Minibinder substitutions against Oceanotoga thioredoxin

The target is a thioredoxin from Oceanotoga, a member of a family of small proteins that carry out thiol-disulfide exchange.

Target sequence: MNLKYFISENCGVCHAMEPKIKKIAEELKINFEVFEISKNKEISGQLLIFTVPVLILFNDNLEIKRWVRNFSMIELKKYLIDYKSYFI

The site considered here takes in the target's loop residue L48, a loop and strand from D60 to R66, and the C-terminal stretch from Y79 to I88. The binder is a 93-residue minibinder.

Starting sequence: GLKLVKSAELKKEDLDLTLKVYEKEDGNYILSIERLEVRRKGVTITVENKEFEFEPGELPTTIEVRESPDLVVEFIFGVVNGEVKIAVVIKPQ

Computed backbone of the complex, before any changes:
Amino acid sequence: MNLKYFISENCGVCHAMEPKIKKIAEELKINFEVFEISKNKEISGQLLIFTVPVLILFNDNLEIKRWVRNFSMIELKKYLIDYKSYFI
Amino acid sequence: GLKLVKSAELKKEDLDLTLKVYEKEDGNYILSIERLEVRRKGVTITVENKEFEFEPGELPTTIEVRESPDLVVEFIFGVVNGEVKIAVVIKPQ
């Protein structure tokens, strides 16, 4: 499982949320990567990133869920704790 | 006709699942859920013989099976390395 977090350099909300998301990921032992969209145009385009911030949960390279802009840290943590997935 | 492209049986502590995926001549897919039983927080939900038709796209396709306000099972379809992959997600309440 891994989290991909898409930001822009000029996004204050993105930067304010980043340490909170990172802390949740560390507590749950989930890999966490940050992508600046202007420096990562191919992956951002492939994933249809039209606004920031966007956080995407992947498992085995399959997108499971995404959170866009104003999302709750409490709800995010609850989802990740309660999350179960089965690949076939 | 229909072409069988995936057949799977998954047996876990909180989930029993039997499904097949067919490809139609027009390129669409059919997810056939023969049996889905979810056991979570003292609740058991059973779904049998349910089918969903969907069109493939660039992003993964999500099909929701909602049997109560507090229990949703998602089937997430994507192509990874040329293979059809399915994730089954039991969403939190």

All structures and binding effects described here come from computation, and none has been measured. Each trial makes one or more substitutions in the working design, meaning the best design so far, and is compared with it. At the outset this is the starting sequence, which cannot be placed on the target with confidence.

Trial 1 changes K to L at position 12, in the binder's first strand, and V to Y at position 89, in its seventh. Neither old residue has a known contact. The computed result is essentially unaltered binding, and the pair is not kept. The variant does take up a defined position, with L12 against target Y86 and Y89 against target Y79 and Y83, but this packing brings no clear overall advantage.

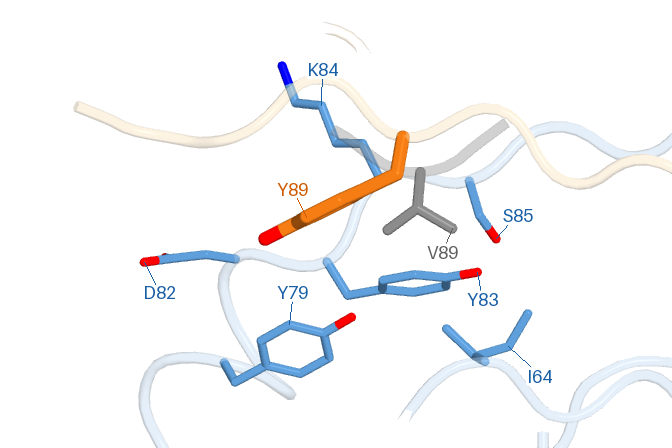
V to Y at position 89, with the old side chain in gray, the new one in orange, and target residues including Y79 and Y83 in blue. In every panel, a dashed line is a polar contact in that particular model; some don't hold up in repeat predictions, and the text doesn't count them.

Trial 2 changes V to P at position 89, again with no known contact to start from. Against the working design, predicted binding is weaker, and the binder's placement is uncertain. Proline lacks a backbone NH and fits poorly in most strands, which may explain why it fares worse than valine or tyrosine.

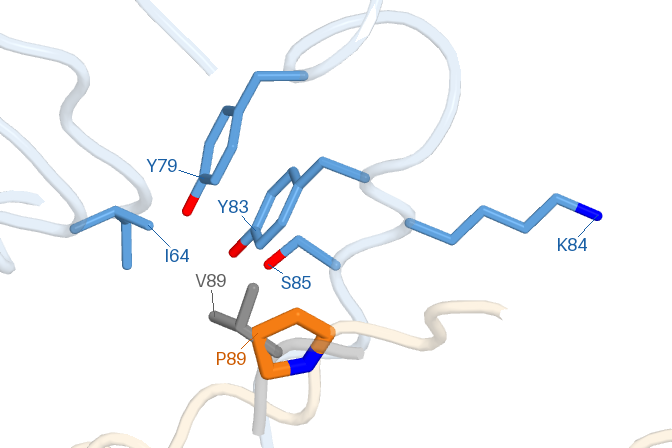
V to P at position 89, with target I64, Y79, Y83, K84 and S85.

Trial 3 changes L to I at position 59, a loop residue with no assigned partner. The substitution is predicted to be binding-neutral and is set aside. No reliable arrangement of the complex emerges, probably because exchanging two hydrophobic isomers offers the target little new chemistry.

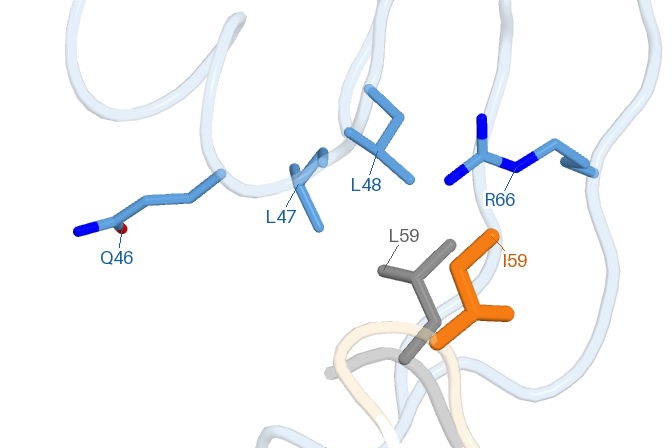
L to I at position 59, with target Q46, L47, L48 and R66.

Trial 4 changes P to I at position 60, in the same loop, and F to V at position 77, in the sixth strand. Contacts are undefined for both. This variant is expected to lose affinity, and its position on the target remains unresolved. A looser loop or poorer packing within the binder could be responsible, but the two effects cannot be separated.

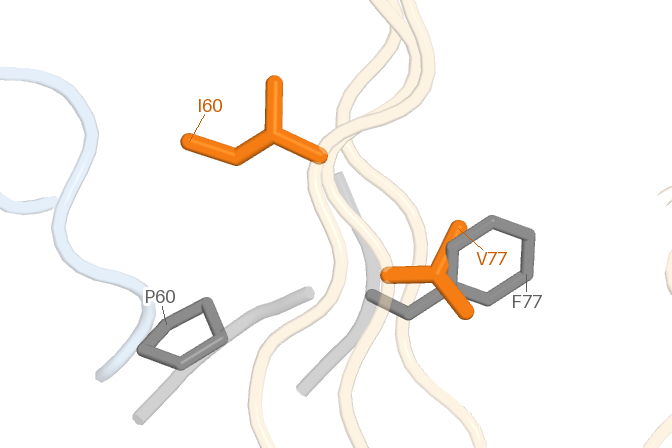
P to I at position 60 and F to V at position 77, with the old binder overlaid on the new pose and no target residue near enough to draw.

Trial 5 changes I to Y at position 76, a sixth-strand residue with no established partner. Modelled affinity turns out lower, and there is no trustworthy pose to explain it. One possibility is that a large aromatic ring fits this position less well than a compact, branched side chain.

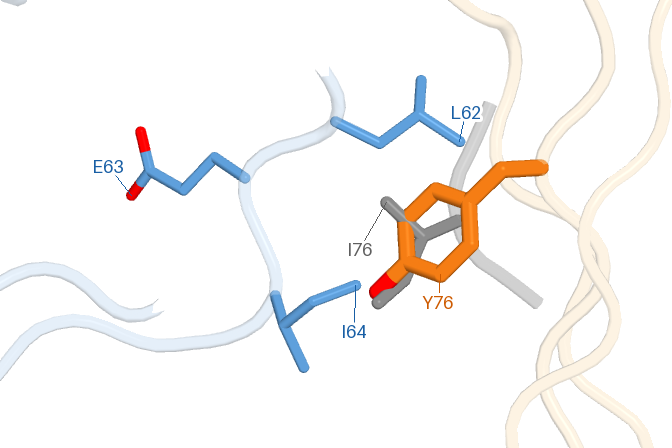
I to Y at position 76, with target L62, E63 and I64.

Trial 6 changes E to G at position 74, also in the sixth strand and without known contacts. If tested, it is predicted to come out behind the working design. The binder still has no dependable placement. Glycine is flexible and a poor strand former, so the cost may lie in the binder's own fold.

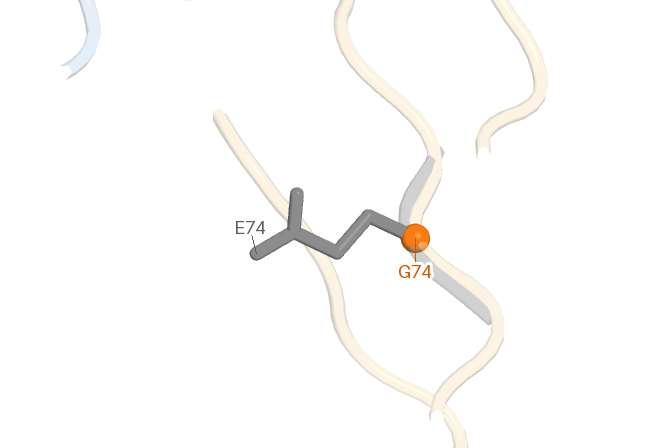
E to G at position 74, with the old binder overlaid on the new pose and no target residue within drawing range.

Trial 7 changes L to R at position 59, where the loop leucine has no assigned contact. The computed result is far tighter binding, and this variant becomes the working design. The binder now sits in a defined position, with R59 forming a salt bridge to target E63 and lying against target L48 and R66. Arginine probably suits this spot because its long stem can pack while its charged tip pairs with the glutamate, which neither leucine nor isoleucine can do. That appears to outweigh the nearby positive charge of target R66.

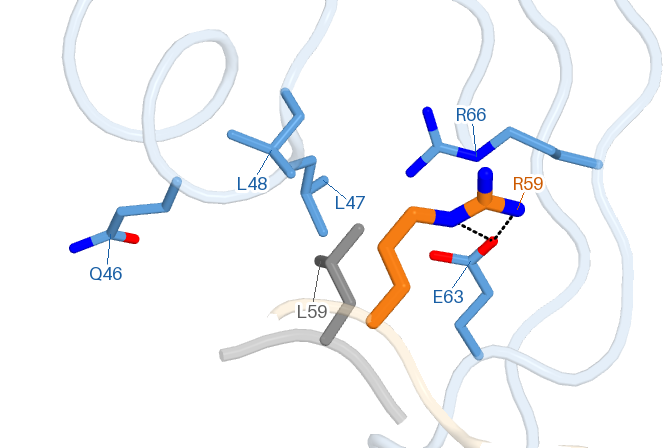
L to R at position 59, with target residues including L48, E63 and R66.

Trial 8 changes I to W at position 76, where the isoleucine now rests on target L62 and I64. Compared with the working design, modelled binding is weaker. W76 keeps both partners and reaches target N59, while binder R40 and K41 pick up target D82. However, binder A8 and L19 leave target I88, and binder R59 leaves target L48. The bulky ring seems to shift the binder, and the earlier tyrosine result also suggests that large aromatics are unwelcome here.

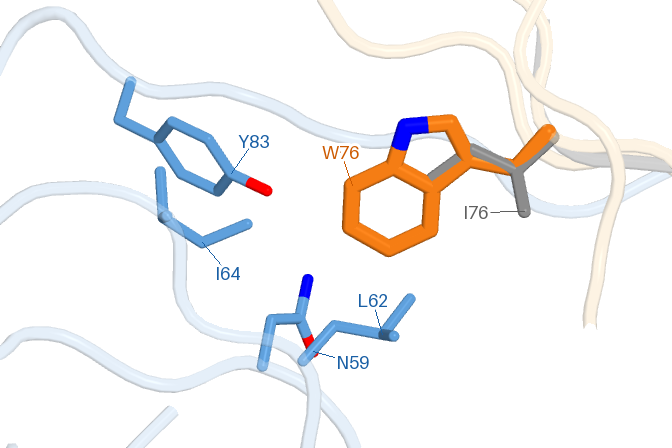
I to W at position 76, with the old binder overlaid on the new pose beside target N59, L62, I64 and Y83.

Trial 9 changes L to V at position 15, in the second strand, and I to V at position 86, in the seventh. Binder L15 touches target Y86, and binder I86 shares a backbone hydrogen bond with target I88. The pair is modelled as binding-neutral and is not carried forward. Both interactions survive, binder V86 also packs against target I88, and binder K85 gains a hydrogen bond to the backbone of target D60. Valine suits strands, and backbone pairing needs no particular side chain, which may explain the tolerance.

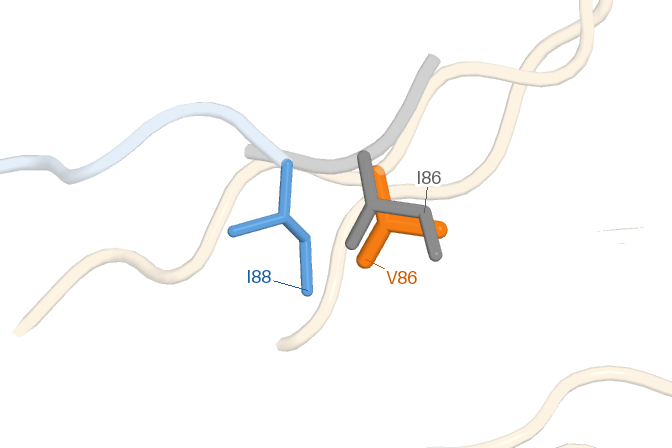
I to V at position 86, with target I88.

Trial 10 changes L to V at position 15 alone, shortening a side chain that leans on target Y86. The variant is expected to keep roughly the affinity of the working design, which stays as it is. V15 still reaches the tyrosine, so either aliphatic residue seems sufficient. This also suggests that the previous trial was not hiding two opposing effects.

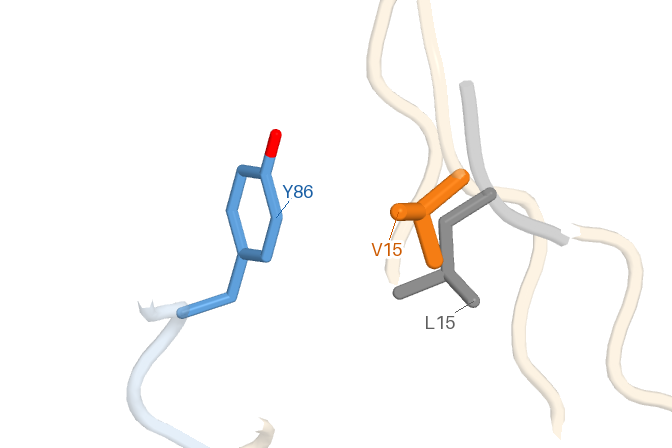
L to V at position 15, with target Y86.

Trial 11 changes L to W at position 15 and R to N at position 59. The leucine contacts target Y86, and the arginine engages target L48, E63 and R66. Predicted affinity turns out far lower, and the binder can no longer be placed reliably. Short, neutral asparagine cannot form the salt bridge, which is a likely cause given trial 7, though the bulk of W15 may contribute.

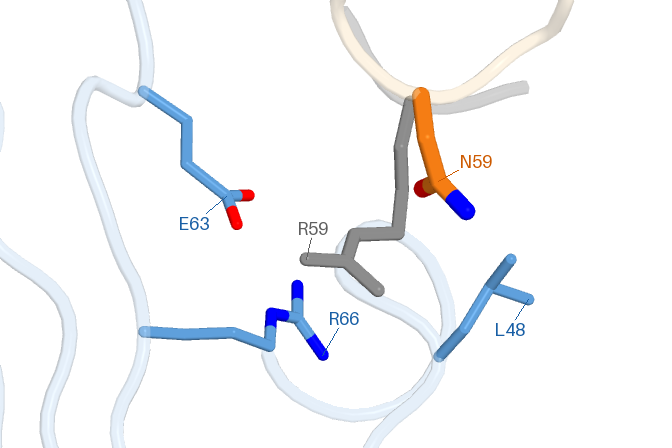
R to N at position 59, with target L48, E63 and R66.

Trial 12 changes K to R at position 85, where the seventh-strand lysine forms a salt bridge with target D60. In a test, it would be expected to come out about level with the working design, and lysine is retained. R85 makes the same bridge, suggesting that the charge matters more than which side chain carries it.

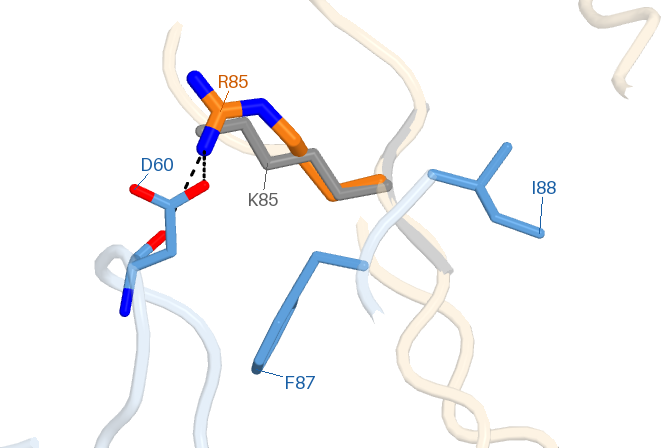
K to R at position 85, with target D60, F87 and I88.

Trial 13 changes L to A at position 19, in the second strand, and Q to N at position 93, the binder's C terminus. L19 sits against target I88, while Q93 has no lasting contact. Computation gives tighter binding, and both substitutions enter the working design. Neither new residue holds a steady contact with the target. Elsewhere, binder K41 gains a salt bridge to target D82, binder K85 a hydrogen bond to the backbone of target D60, and binder V88 packing against target Y86, while binder K6 eases away from target I88. Less bulk at position 19 may let the binder settle differently, but neither substitution can be credited alone.

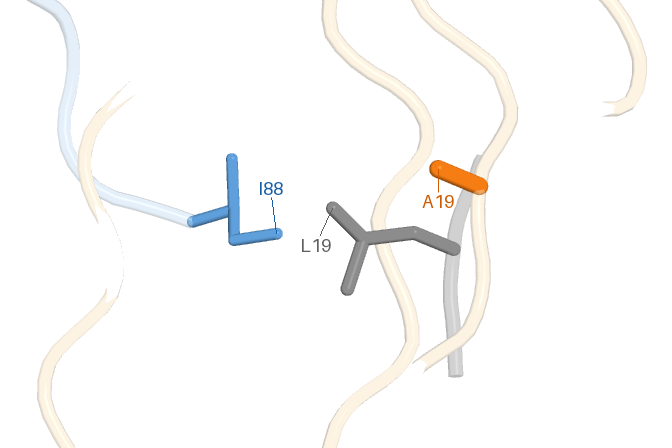
L to A at position 19, with target I88.

Trial 14 changes V to N at position 80, where the sixth-strand valine lies against target N61 and L62. Relative to the working design, predicted binding is weaker. N80 keeps neither contact. A polar amide is probably a poor replacement for a small hydrophobic group next to the target's leucine, and it is also less suited to a strand.

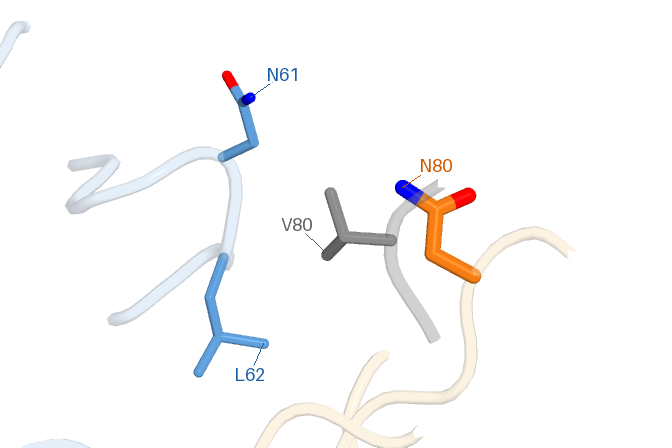
V to N at position 80, with target N61 and L62.

Trial 15 changes K to E at position 6, in the first strand, and K to H at position 41, in a loop. K6 only grazes target I88, while K41 pairs with target D82. Together they are a predicted loss for binding. H41 just brushes the aspartate, and the salt bridge is gone. Binder E6, L17, F75 and V88 now pack against target I88, with V88 giving up its packing on target Y86. Histidine is shorter than lysine and mostly uncharged, so the lost bridge is a plausible cause, although the charge reversal at position 6 may also matter.

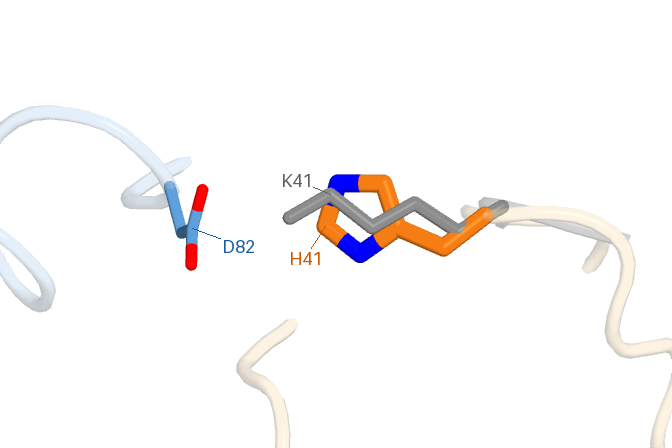
K to H at position 41, with target D82.

Trial 16 changes F to L at position 77, where the ring makes only glancing contact with target L62. This variant is predicted to lose affinity. L77 has no persistent target contact, binder K6 gains packing and a hydrogen bond to the backbone at target I88, and packing on target Y86 passes from binder V88 to I90. These contacts do not explain the loss. Since the variant with valine here also fell behind, the phenylalanine may support the binder's own structure.

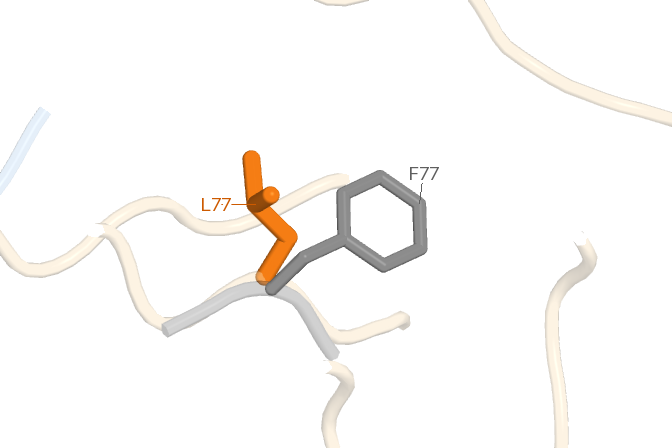
F to L at position 77, with no target residue close enough to show.

Trial 17 changes P to K at position 92, where the proline ends the seventh strand and touches target D82. Computed affinity turns out higher, and the substitution joins the working design. K92 has no stable target contact. Packing on target Y86 moves from binder V88 to I90, but the same shift accompanied a loss in trial 16, so it is not a sufficient explanation. Removing proline may relax the end of the strand, or the positive charge may suit the neighborhood of target D82.

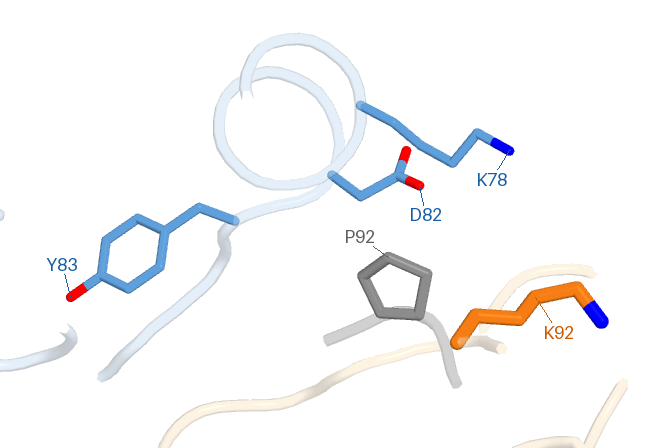
P to K at position 92, with target K78, D82 and Y83.

The best design overall carries L to A at position 19, L to R at position 59, P to K at position 92 and Q to N at position 93. It is predicted to bind far better than the start, and its interface is modelled with confidence.

Final sequence: GLKLVKSAELKKEDLDLTAKVYEKEDGNYILSIERLEVRRKGVTITVENKEFEFEPGERPTTIEVRESPDLVVEFIFGVVNGEVKIAVVIKKN

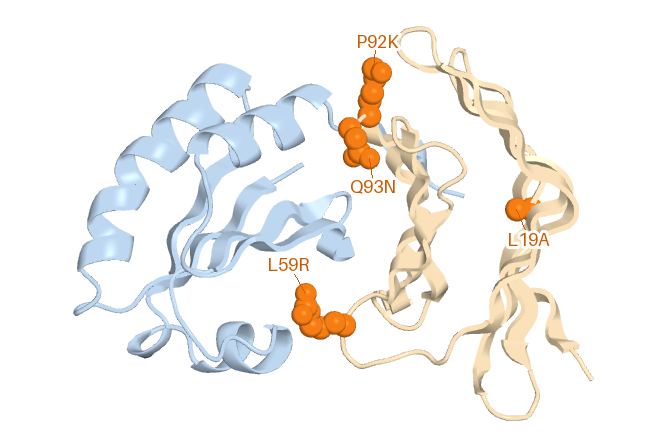
The final complex, with the target in pale blue, the binder in pale orange and the side chains that differ from the start as orange spheres.

The predictions favor a binder that pairs a strand with the target's C-terminal stretch, with backbone hydrogen bonds from binder I86, V88 and I90 to target I88, Y86 and K84, respectively. Nonpolar packing surrounds this pairing, with binder A87 on target F87, binder V89 on target Y83, and leucine or valine at binder position 15 on target Y86. Compact hydrophobic side chains at binder positions 76 and 80 cover the patch around target L62 and I64.

They also favor positive charges facing the target's acidic residues. Arginine at binder position 59, opposite target E63, gives the largest predicted gain. Lysine or arginine at position 85 serves target D60, and lysine at position 41 serves target D82. Binder D14, never varied, supplies the reverse pairing with target K84. Lysine is preferred to proline at position 92, and binder A19 and N93 are favored as a pair, though none of these holds the target directly.

The predictions argue against large aromatics at binder position 76, asparagine at 80, a smaller residue at 77, proline at 89 and glycine at 74. Removing the positive charge at 59 or 41 is also best avoided, although for 41 the evidence comes only from a paired substitution.